Tuning a nanobody against a Sphingomonas protein

The target is a putative LPLAT superfamily acyltransferase from Sphingomonas, or possibly one domain of it, and the binder is a nanobody.

Target sequence: MTGDRDTTARLQRLLRVDAAAAGCTIRALDEDSHAVPWRSAWFDGTRHHLHFQARVDGRLDAWLGTLDAREWRVPGQLVIDWAVARHGDRLILTALALDPDSA

Starting nanobody: QVQLQESGGGLVQAGGSLRLSCAASGNTSSILFMGWYRQAPGKEREFVAAIATGGITNYADSVKGRFTISRDNAKNTVYLQMNSLKPEDTAVYYCASDDLRYWGQGTQVTVSS

This is the structural model for those sequences.
Amino acid sequence: MTGDRDTTARLQRLLRVDAAAAGCTIRALDEDSHAVPWRSAWFDGTRHHLHFQARVDGRLDAWLGTLDAREWRVPGQLVIDWAVARHGDRLILTALALDPDSA
Amino acid sequence: QVQLQESGGGLVQAGGSLRLSCAASGNTSSILFMGWYRQAPGKEREFVAAIATGGITNYADSVKGRFTISRDNAKNTVYLQMNSLKPEDTAVYYCASDDLRYWGQGTQVTVSS
């Protein structure tokens, strides 16, 4: 849906701003970023795959360890289950955006 | 491996209340979702309620407004507060996690009229 791409872009912006406040520069790779519908037995949502270019350093590693401790403001959704993959200067962050039950 | 253990079942009069607990142990750091199903004799197991990490909940229509699911992440325990119980709520209640991969042994709830 169109909202999934808006949410991907919003998460990339939120992450870039939050990283910058922690002294880390990350650059969104929009063309590589995407969202995949996700369903479980009890909940529906979207899994976002967010690609960034970022230089490896200890500040970045420290910041990455805080992702699950932060509230990521996406209207109407709860963002959880952050995972990090890194391949050289490529940073791949995944998160699950859950839809509320009342939908 | 994750192990789930229910407790808190029993016999209660219609209109009464019970609180079920489900304690998770083992490799619990990966559990995102926990929920409750129930099965009455001769019937298929049916969904009751579920809760996600972070607190979003989902309820079956038949229990909405009467049952409340909650979670204590520090204890890896999920609770089902059952109020205004009806004879139709009589069943074995099962705790489940992770897309129904792990199940407890069940706890009997009996609501007498």

The site spans a target loop bearing Trp42 and Phe43 and neighboring strands bearing Trp38, Leu78 and Leu98. The nanobody meets it with its three CDR loops and the framework residues Tyr37 and Phe47. Numbering is sequential along each chain, with no antibody scheme applied.

Every structure and outcome here is computed, and no binding has been measured. Each variant is compared with the parent sequence, the best design up to that point. Mutations are always in the nanobody.

The first variant combines F33I and T53I. In CDR1, Phe33 rests against the target's Trp38, Trp42, Phe43 and Leu98, while Thr53 in CDR2 grazes target Ile80. Predicted affinity is lower, and the variant has no reliable pose. Isoleucine may be too small to replace the ring, though either mutation could be responsible.

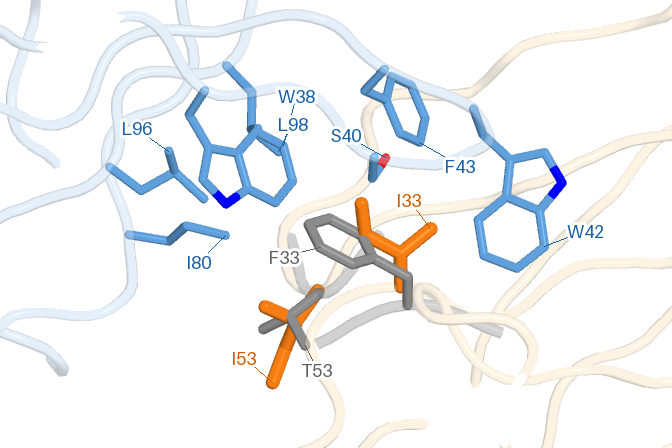
F33I and T53I near target Trp38, Trp42, Phe43 and Ile80, with old side chains gray, new ones orange and target residues blue. Here and below, any dashes link polar atoms that lie close in one sampled model; the discussion ignores those that don't recur across predictions.

I56Y and N58R both alter CDR2. Ile56 touches the target's Phe43, Leu78 and Pro100, and Asn58 touches Phe43 and hydrogen-bonds to the Trp42 backbone. The pair comes out ahead in the prediction and becomes the parent sequence. Tyr56 spreads across target Gln77, Leu78, Leu98, Asp99 and Pro100, while Arg58 keeps the backbone bond and reaches target Asp101. A broader ring and a positive charge near an acidic residue could each help.

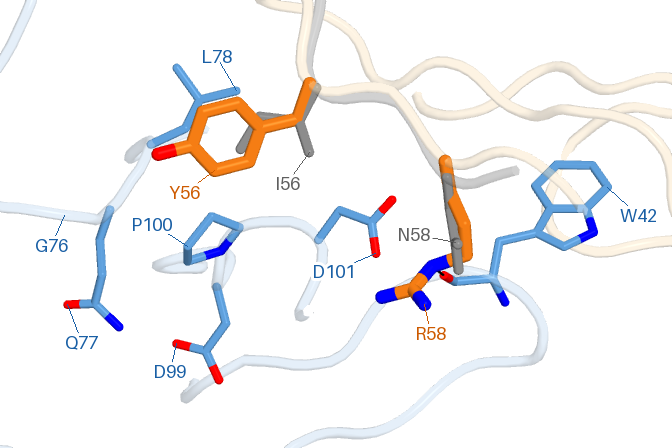
I56Y and N58R with target Trp42, Gln77, Leu78, Pro100 and Asp101.

Next come A52W and L100V. Ala52 sits against target Phe43, and Leu100 in CDR3 against target Ala41 and Trp42. This variant ranks far lower, with no dependable placement. Tryptophan probably crowds a space that suits alanine, and the shorter valine may also lose contact.

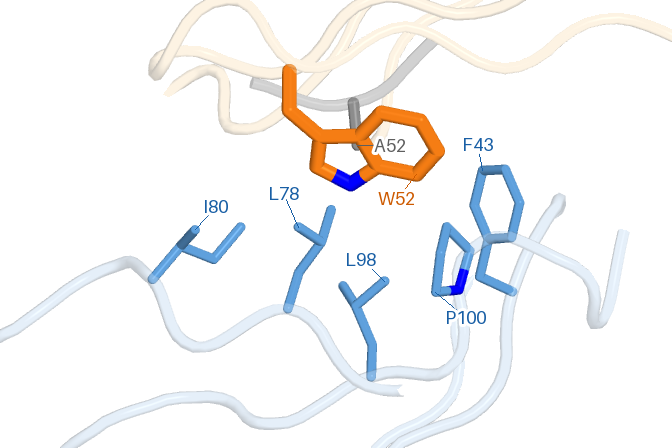
A52W beside target Phe43, Leu78 and Leu98.

T53N and G54P replace two CDR2 residues that brush target Leu78, with Thr53 also near target Ile80. Predicted affinity is about the same, so the parent sequence stays. Asn53 settles against Leu78, Pro54 finds no lasting partner, and small gains and losses elsewhere appear to cancel.

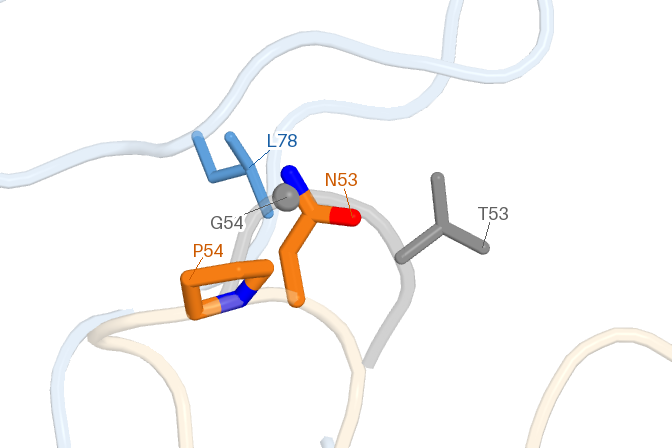
T53N and G54P next to target Leu78.

F33I is then paired with Y56G. Phe33 lies in the target's aromatic cluster, and Tyr56 covers the patch around target Leu78 and Pro100. The variant falls far behind in the prediction, and no convincing complex forms. Losing both rings likely removes too much packing surface.

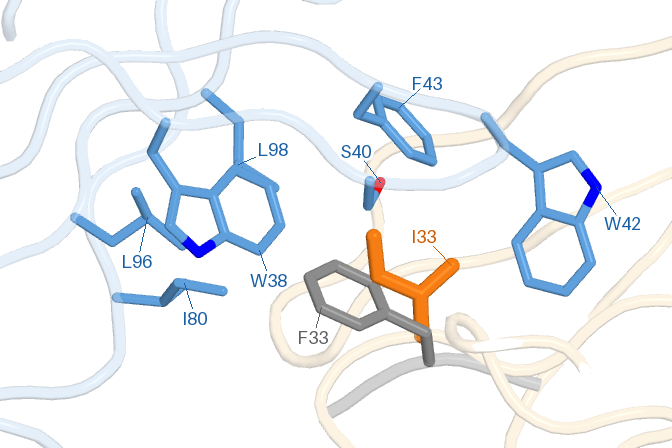
F33I among target Trp38, Trp42, Phe43 and Leu98.

With M34I and A52R, the residues replaced are Met34, which skims target Trp42, and Ala52, which contacts target Phe43. Predicted affinity is much lower, and the pose is uncertain. Arginine would push a long, charged chain into a tight hydrophobic spot, making it the likelier culprit.

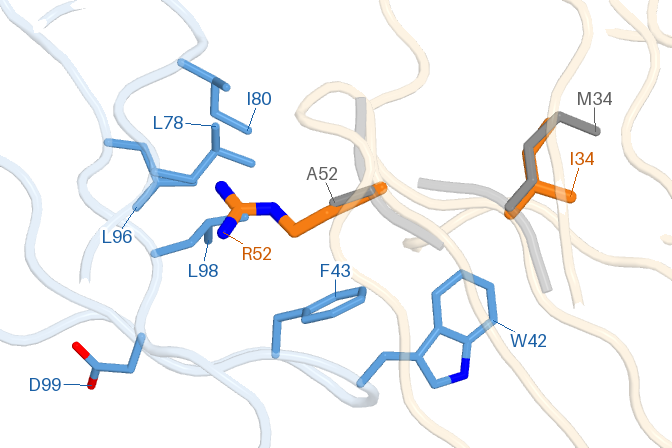
A52R and M34I, overlaid on the parent's pose, near target Trp42, Phe43 and Leu78.

F33I and L100G change two residues that lean on target Trp42, from CDR1 and CDR3 respectively. The result ranks far lower and lacks a trustworthy pose. Shrinking both side chains plausibly leaves that tryptophan poorly enclosed.

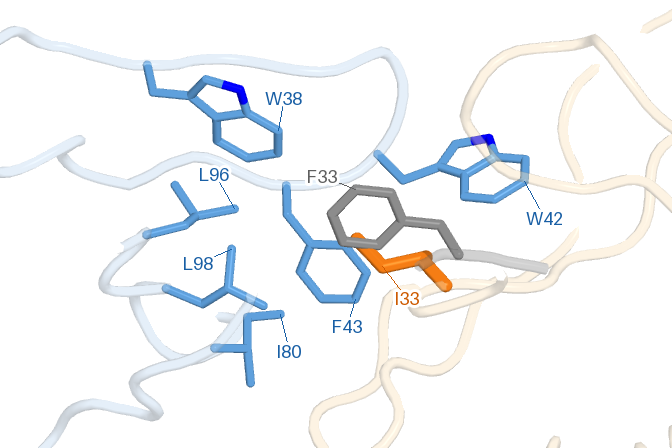
F33I with target Trp38, Trp42, Phe43 and Leu98.

I51L and D99E are conservative mutations. Ile51 hardly meets target Phe43, while the nanobody's Asp99 touches target Ser40 and Ala41 and hydrogen-bonds to Ser40. The ranking is essentially unchanged, and the parent sequence is kept. Leu51 remains peripheral, and Glu99 touches Ser40 without the hydrogen bond, suggesting that this bond contributes little.

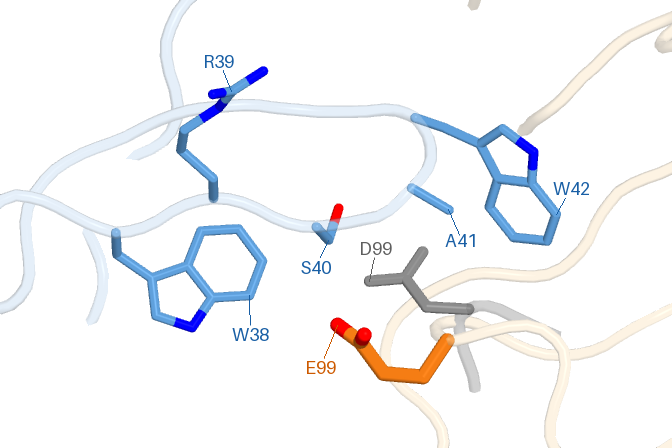
D99E alongside target Ser40, Ala41 and Trp42.

F33I and M34L change neighbors in CDR1, where Phe33 contacts target Trp38, Trp42, Phe43 and Leu98, and Met34 only grazes Trp42. Predicted affinity drops sharply. Ile33 still touches Trp42 and Phe43 but no longer reaches Trp38 or Leu98, while Leu34 stays as marginal as methionine. This points to the ring's reach as what is missing, although F33I is not tested alone.

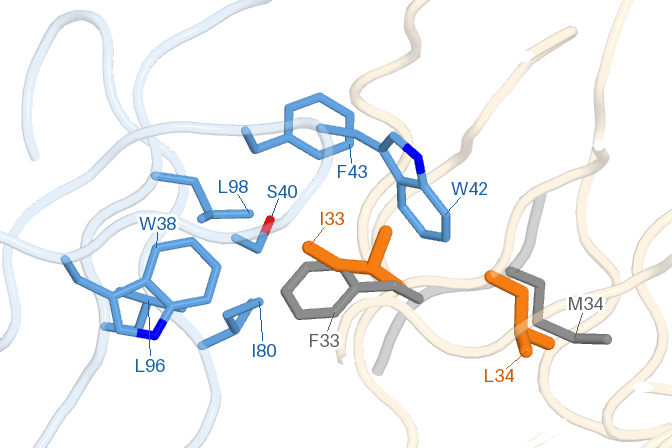
F33I and M34L facing target Trp38, Trp42, Phe43 and Leu98.

A50W and L100K act on either side of target Trp42, with Ala50 also touching target Phe43 and Leu100 also touching target Ala41. The variant comes out behind in the prediction. The pose shifts: Trp50 keeps alanine's partners and adds target Pro100, but Lys100 makes only glancing contact with Ala41. The nanobody's Tyr37 loses its hydrogen bond to Trp42, and its Phe47 loses contact with that residue too. The added bulk may pry the framework away.

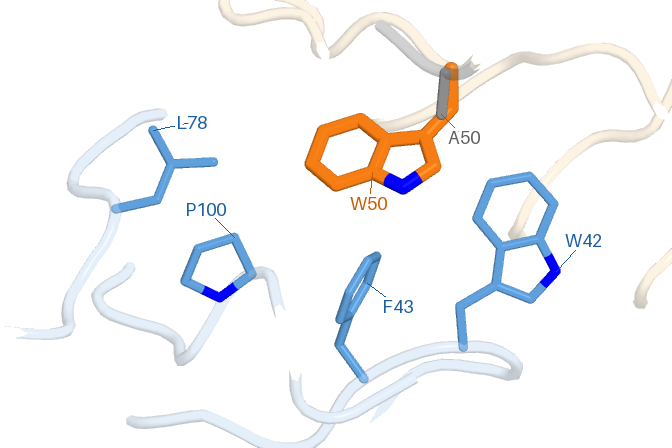
A50W near target Trp42, Phe43 and Pro100, with the old binder overlaid on the new pose.

T53K and G54F revisit the tip of CDR2, where Thr53 lightly touches target Leu78 and Ile80, and Gly54 just meets Leu78. Predicted affinity is higher, and both mutations enter the parent sequence. Lys53 forms a salt bridge with target Asp68 and hydrogen-bonds to its backbone. Phe54 lies against target Arg70, Glu71, Leu78 and Ile80, and the nanobody's Tyr56 gains a hydrogen bond to the Leu78 backbone. The longer side chains seem to recruit surface that was out of reach, though their shares cannot be separated.

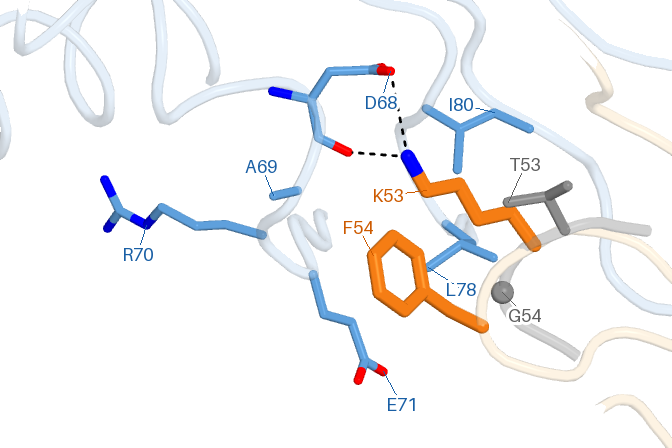
T53K and G54F with target Asp68, Arg70, Glu71, Leu78 and Ile80.

S30G and A52S follow. Ser30 in CDR1 has no persistent target contact, and Ala52 rests on target Phe43. This variant ranks higher and becomes the parent sequence. Gly30 stays clear of the target, Ser52 keeps the Phe43 contact, and the nanobody's Lys53 now leans on target Ile80. Serine appears small enough to fit, but the contacts do not really explain the gain.

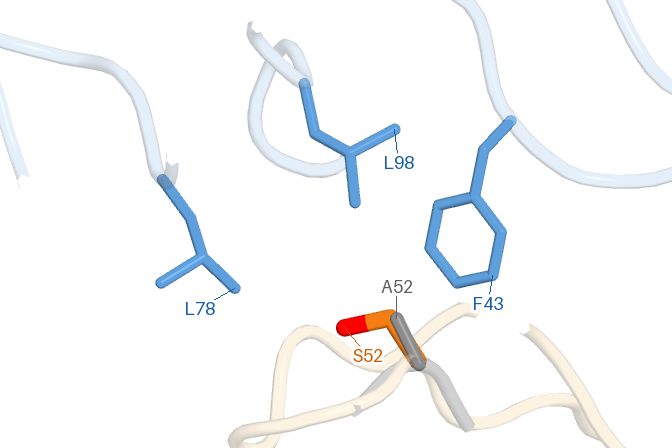
A52S beside target Phe43, Leu78 and Leu98.

F33I and Y56I swap two rings for isoleucines. Phe33 by now touches target Ile80 as well as its earlier partners, and Tyr56 has its broad patch and its bond to the target's Leu78 backbone. The prediction puts this variant far behind. Ile33 again misses target Trp38 and Leu98. Ile56 touches target Phe43, Leu78, Leu98 and Pro100, but gives up target Gln77, Asp99 and the hydrogen bond. Staying hydrophobic is apparently not enough.

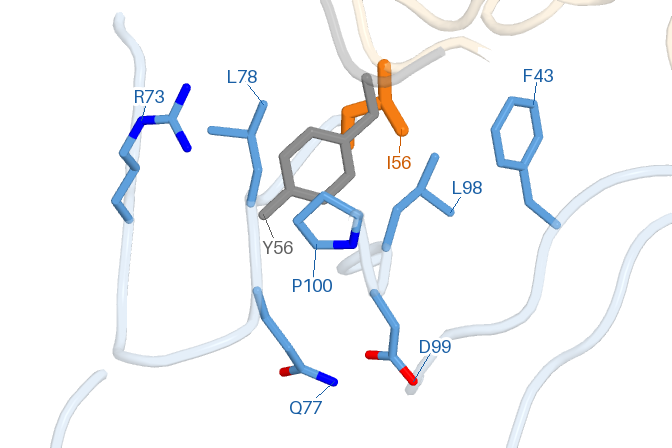
Y56I with target Phe43, Gln77, Leu78, Asp99 and Pro100.

A50T and A96Q replace two alanines that abut target Trp42, with Ala50 also against target Phe43. Predicted affinity is far lower, with no credible pose. Larger, more polar side chains may fit badly so close to these rings, but which mutation matters more is unclear.

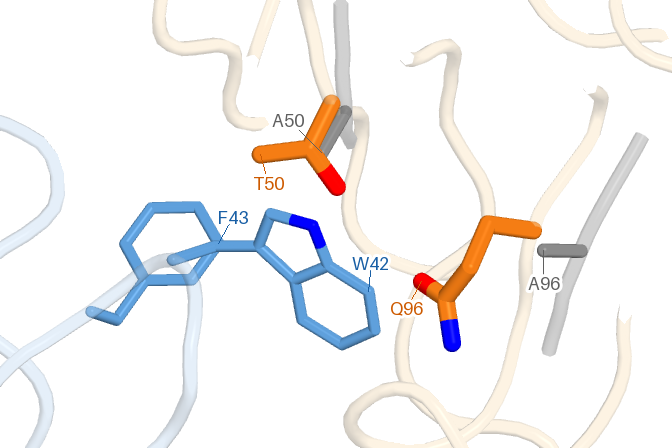
A50T and A96Q around target Trp42 and Phe43.

Y56F and T57L change Tyr56, which hydrogen-bonds to the target's Leu78 backbone, and Thr57, which brushes target Phe43 and Asp101. The variant ranks lower. Phe56 keeps all of tyrosine's packing partners but loses the hydrogen bond, while Leu57 stays on the fringe. The missing hydroxyl is the most natural explanation, though T57L may contribute.

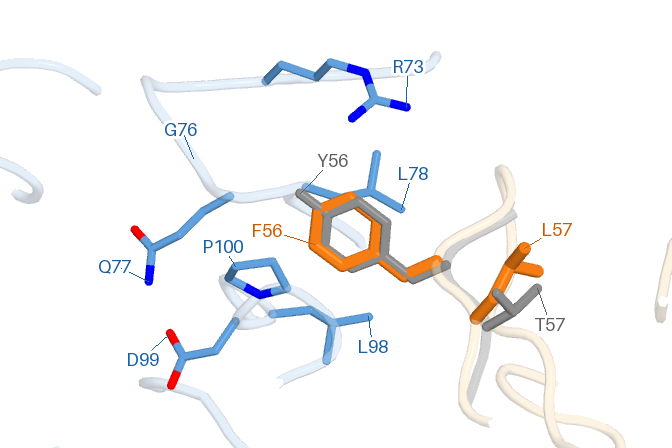
Y56F and T57L near target Gln77, Leu78, Asp99 and Pro100.

Y56I is next combined with D98H. Tyr56 spans target Leu78 and Pro100, whereas Asp98 in CDR3 scarcely touches target Trp42. Predicted affinity falls steeply, and the nanobody cannot be placed reliably. Losing tyrosine's ring and hydroxyl is a likely cause, with histidine's effect unknown.

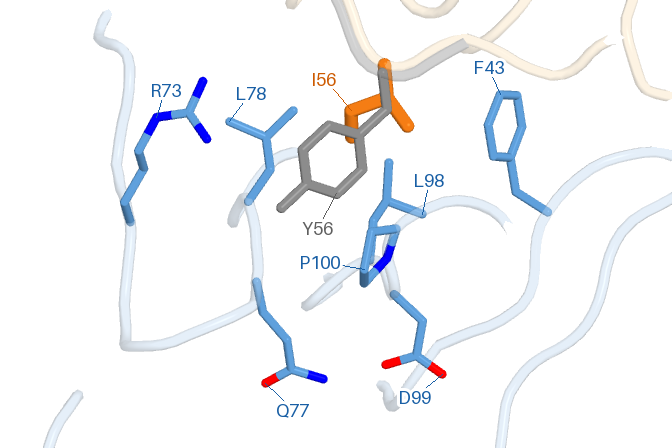
Y56I, overlaid on the parent's pose, near target Gln77, Leu78 and Pro100.

L32F and Y56L exchange Leu32, which touches target Asp81, and Tyr56, which lies along target Gln77, Leu78, Leu98, Asp99 and Pro100. The pair comes out far behind in the prediction. Phe32 keeps the Asp81 contact. Leu56 touches target Phe43, Leu98 and Pro100 but lets go of Gln77, Leu78 and Asp99, and the nanobody's Lys53 and Arg58 lose contact with target Ile80 and Asp101, respectively. Tyrosine may therefore help seat the whole loop.

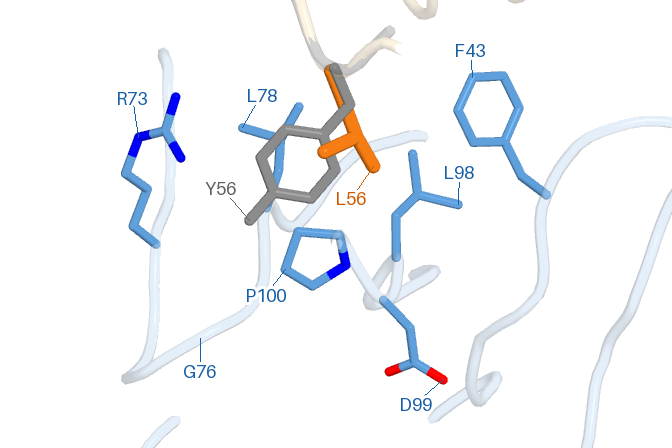
Y56L with target Phe43, Leu78, Leu98 and Pro100.

A50H and Y56Q put polar side chains where Ala50 meets target Trp42 and Phe43, and where Tyr56 covers target Leu78 and Pro100. The variant ranks far lower, without a well-defined pose. Histidine may crowd the aromatic pair, and glutamine can hydrogen-bond but lacks tyrosine's flat packing face.

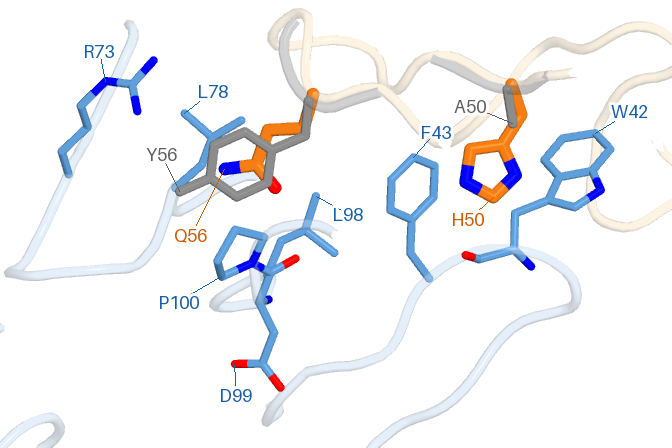
Y56Q and A50H, overlaid on the parent's pose, near target Trp42, Phe43, Leu78 and Pro100.

The best design overall carries S30G, A52S, T53K, G54F, I56Y and N58R. It ranks far higher than the starting nanobody, and its predicted interface is moderately confident.

Final sequence: QVQLQESGGGLVQAGGSLRLSCAASGNTSGILFMGWYRQAPGKEREFVAAISKFGYTRYADSVKGRFTISRDNAKNTVYLQMNSLKPEDTAVYYCASDDLRYWGQGTQVTVSS

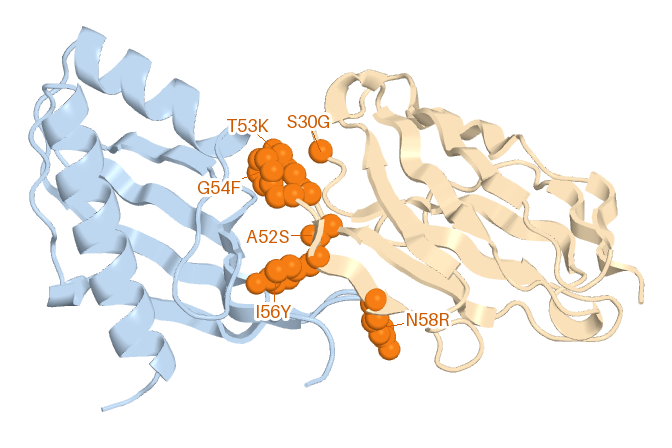
The final complex, with the target pale blue, the nanobody pale orange and side chains that differ from the start shown as orange spheres.

The predictions favor a binder that closely encloses the target's Trp42 and Phe43. On the nanobody, that means phenylalanine at 33, reaching across to target Trp38 and Leu98, and small residues at 50, 52 and 96. Tyr37, Phe47 and Leu100 complete the enclosure around Trp42.

Beyond that core, the predictions favor larger side chains in CDR2. Tyrosine at 56 supplies both a ring and a hydrogen bond to the target's Leu78 backbone, and phenylalanine at 54 covers target Leu78 and Ile80. Lysine at 53 and arginine at 58 put positive charge by the target's Asp68 and Asp101.

The changes to avoid, as predicted, are isoleucine at 33, bulk at 50, 52 or 96, and giving up Tyr56 or Leu100. Because every variant carries a pair of mutations, these preferences are inferences, best supported at nanobody positions 33 and 56, where the pattern recurs with different partners.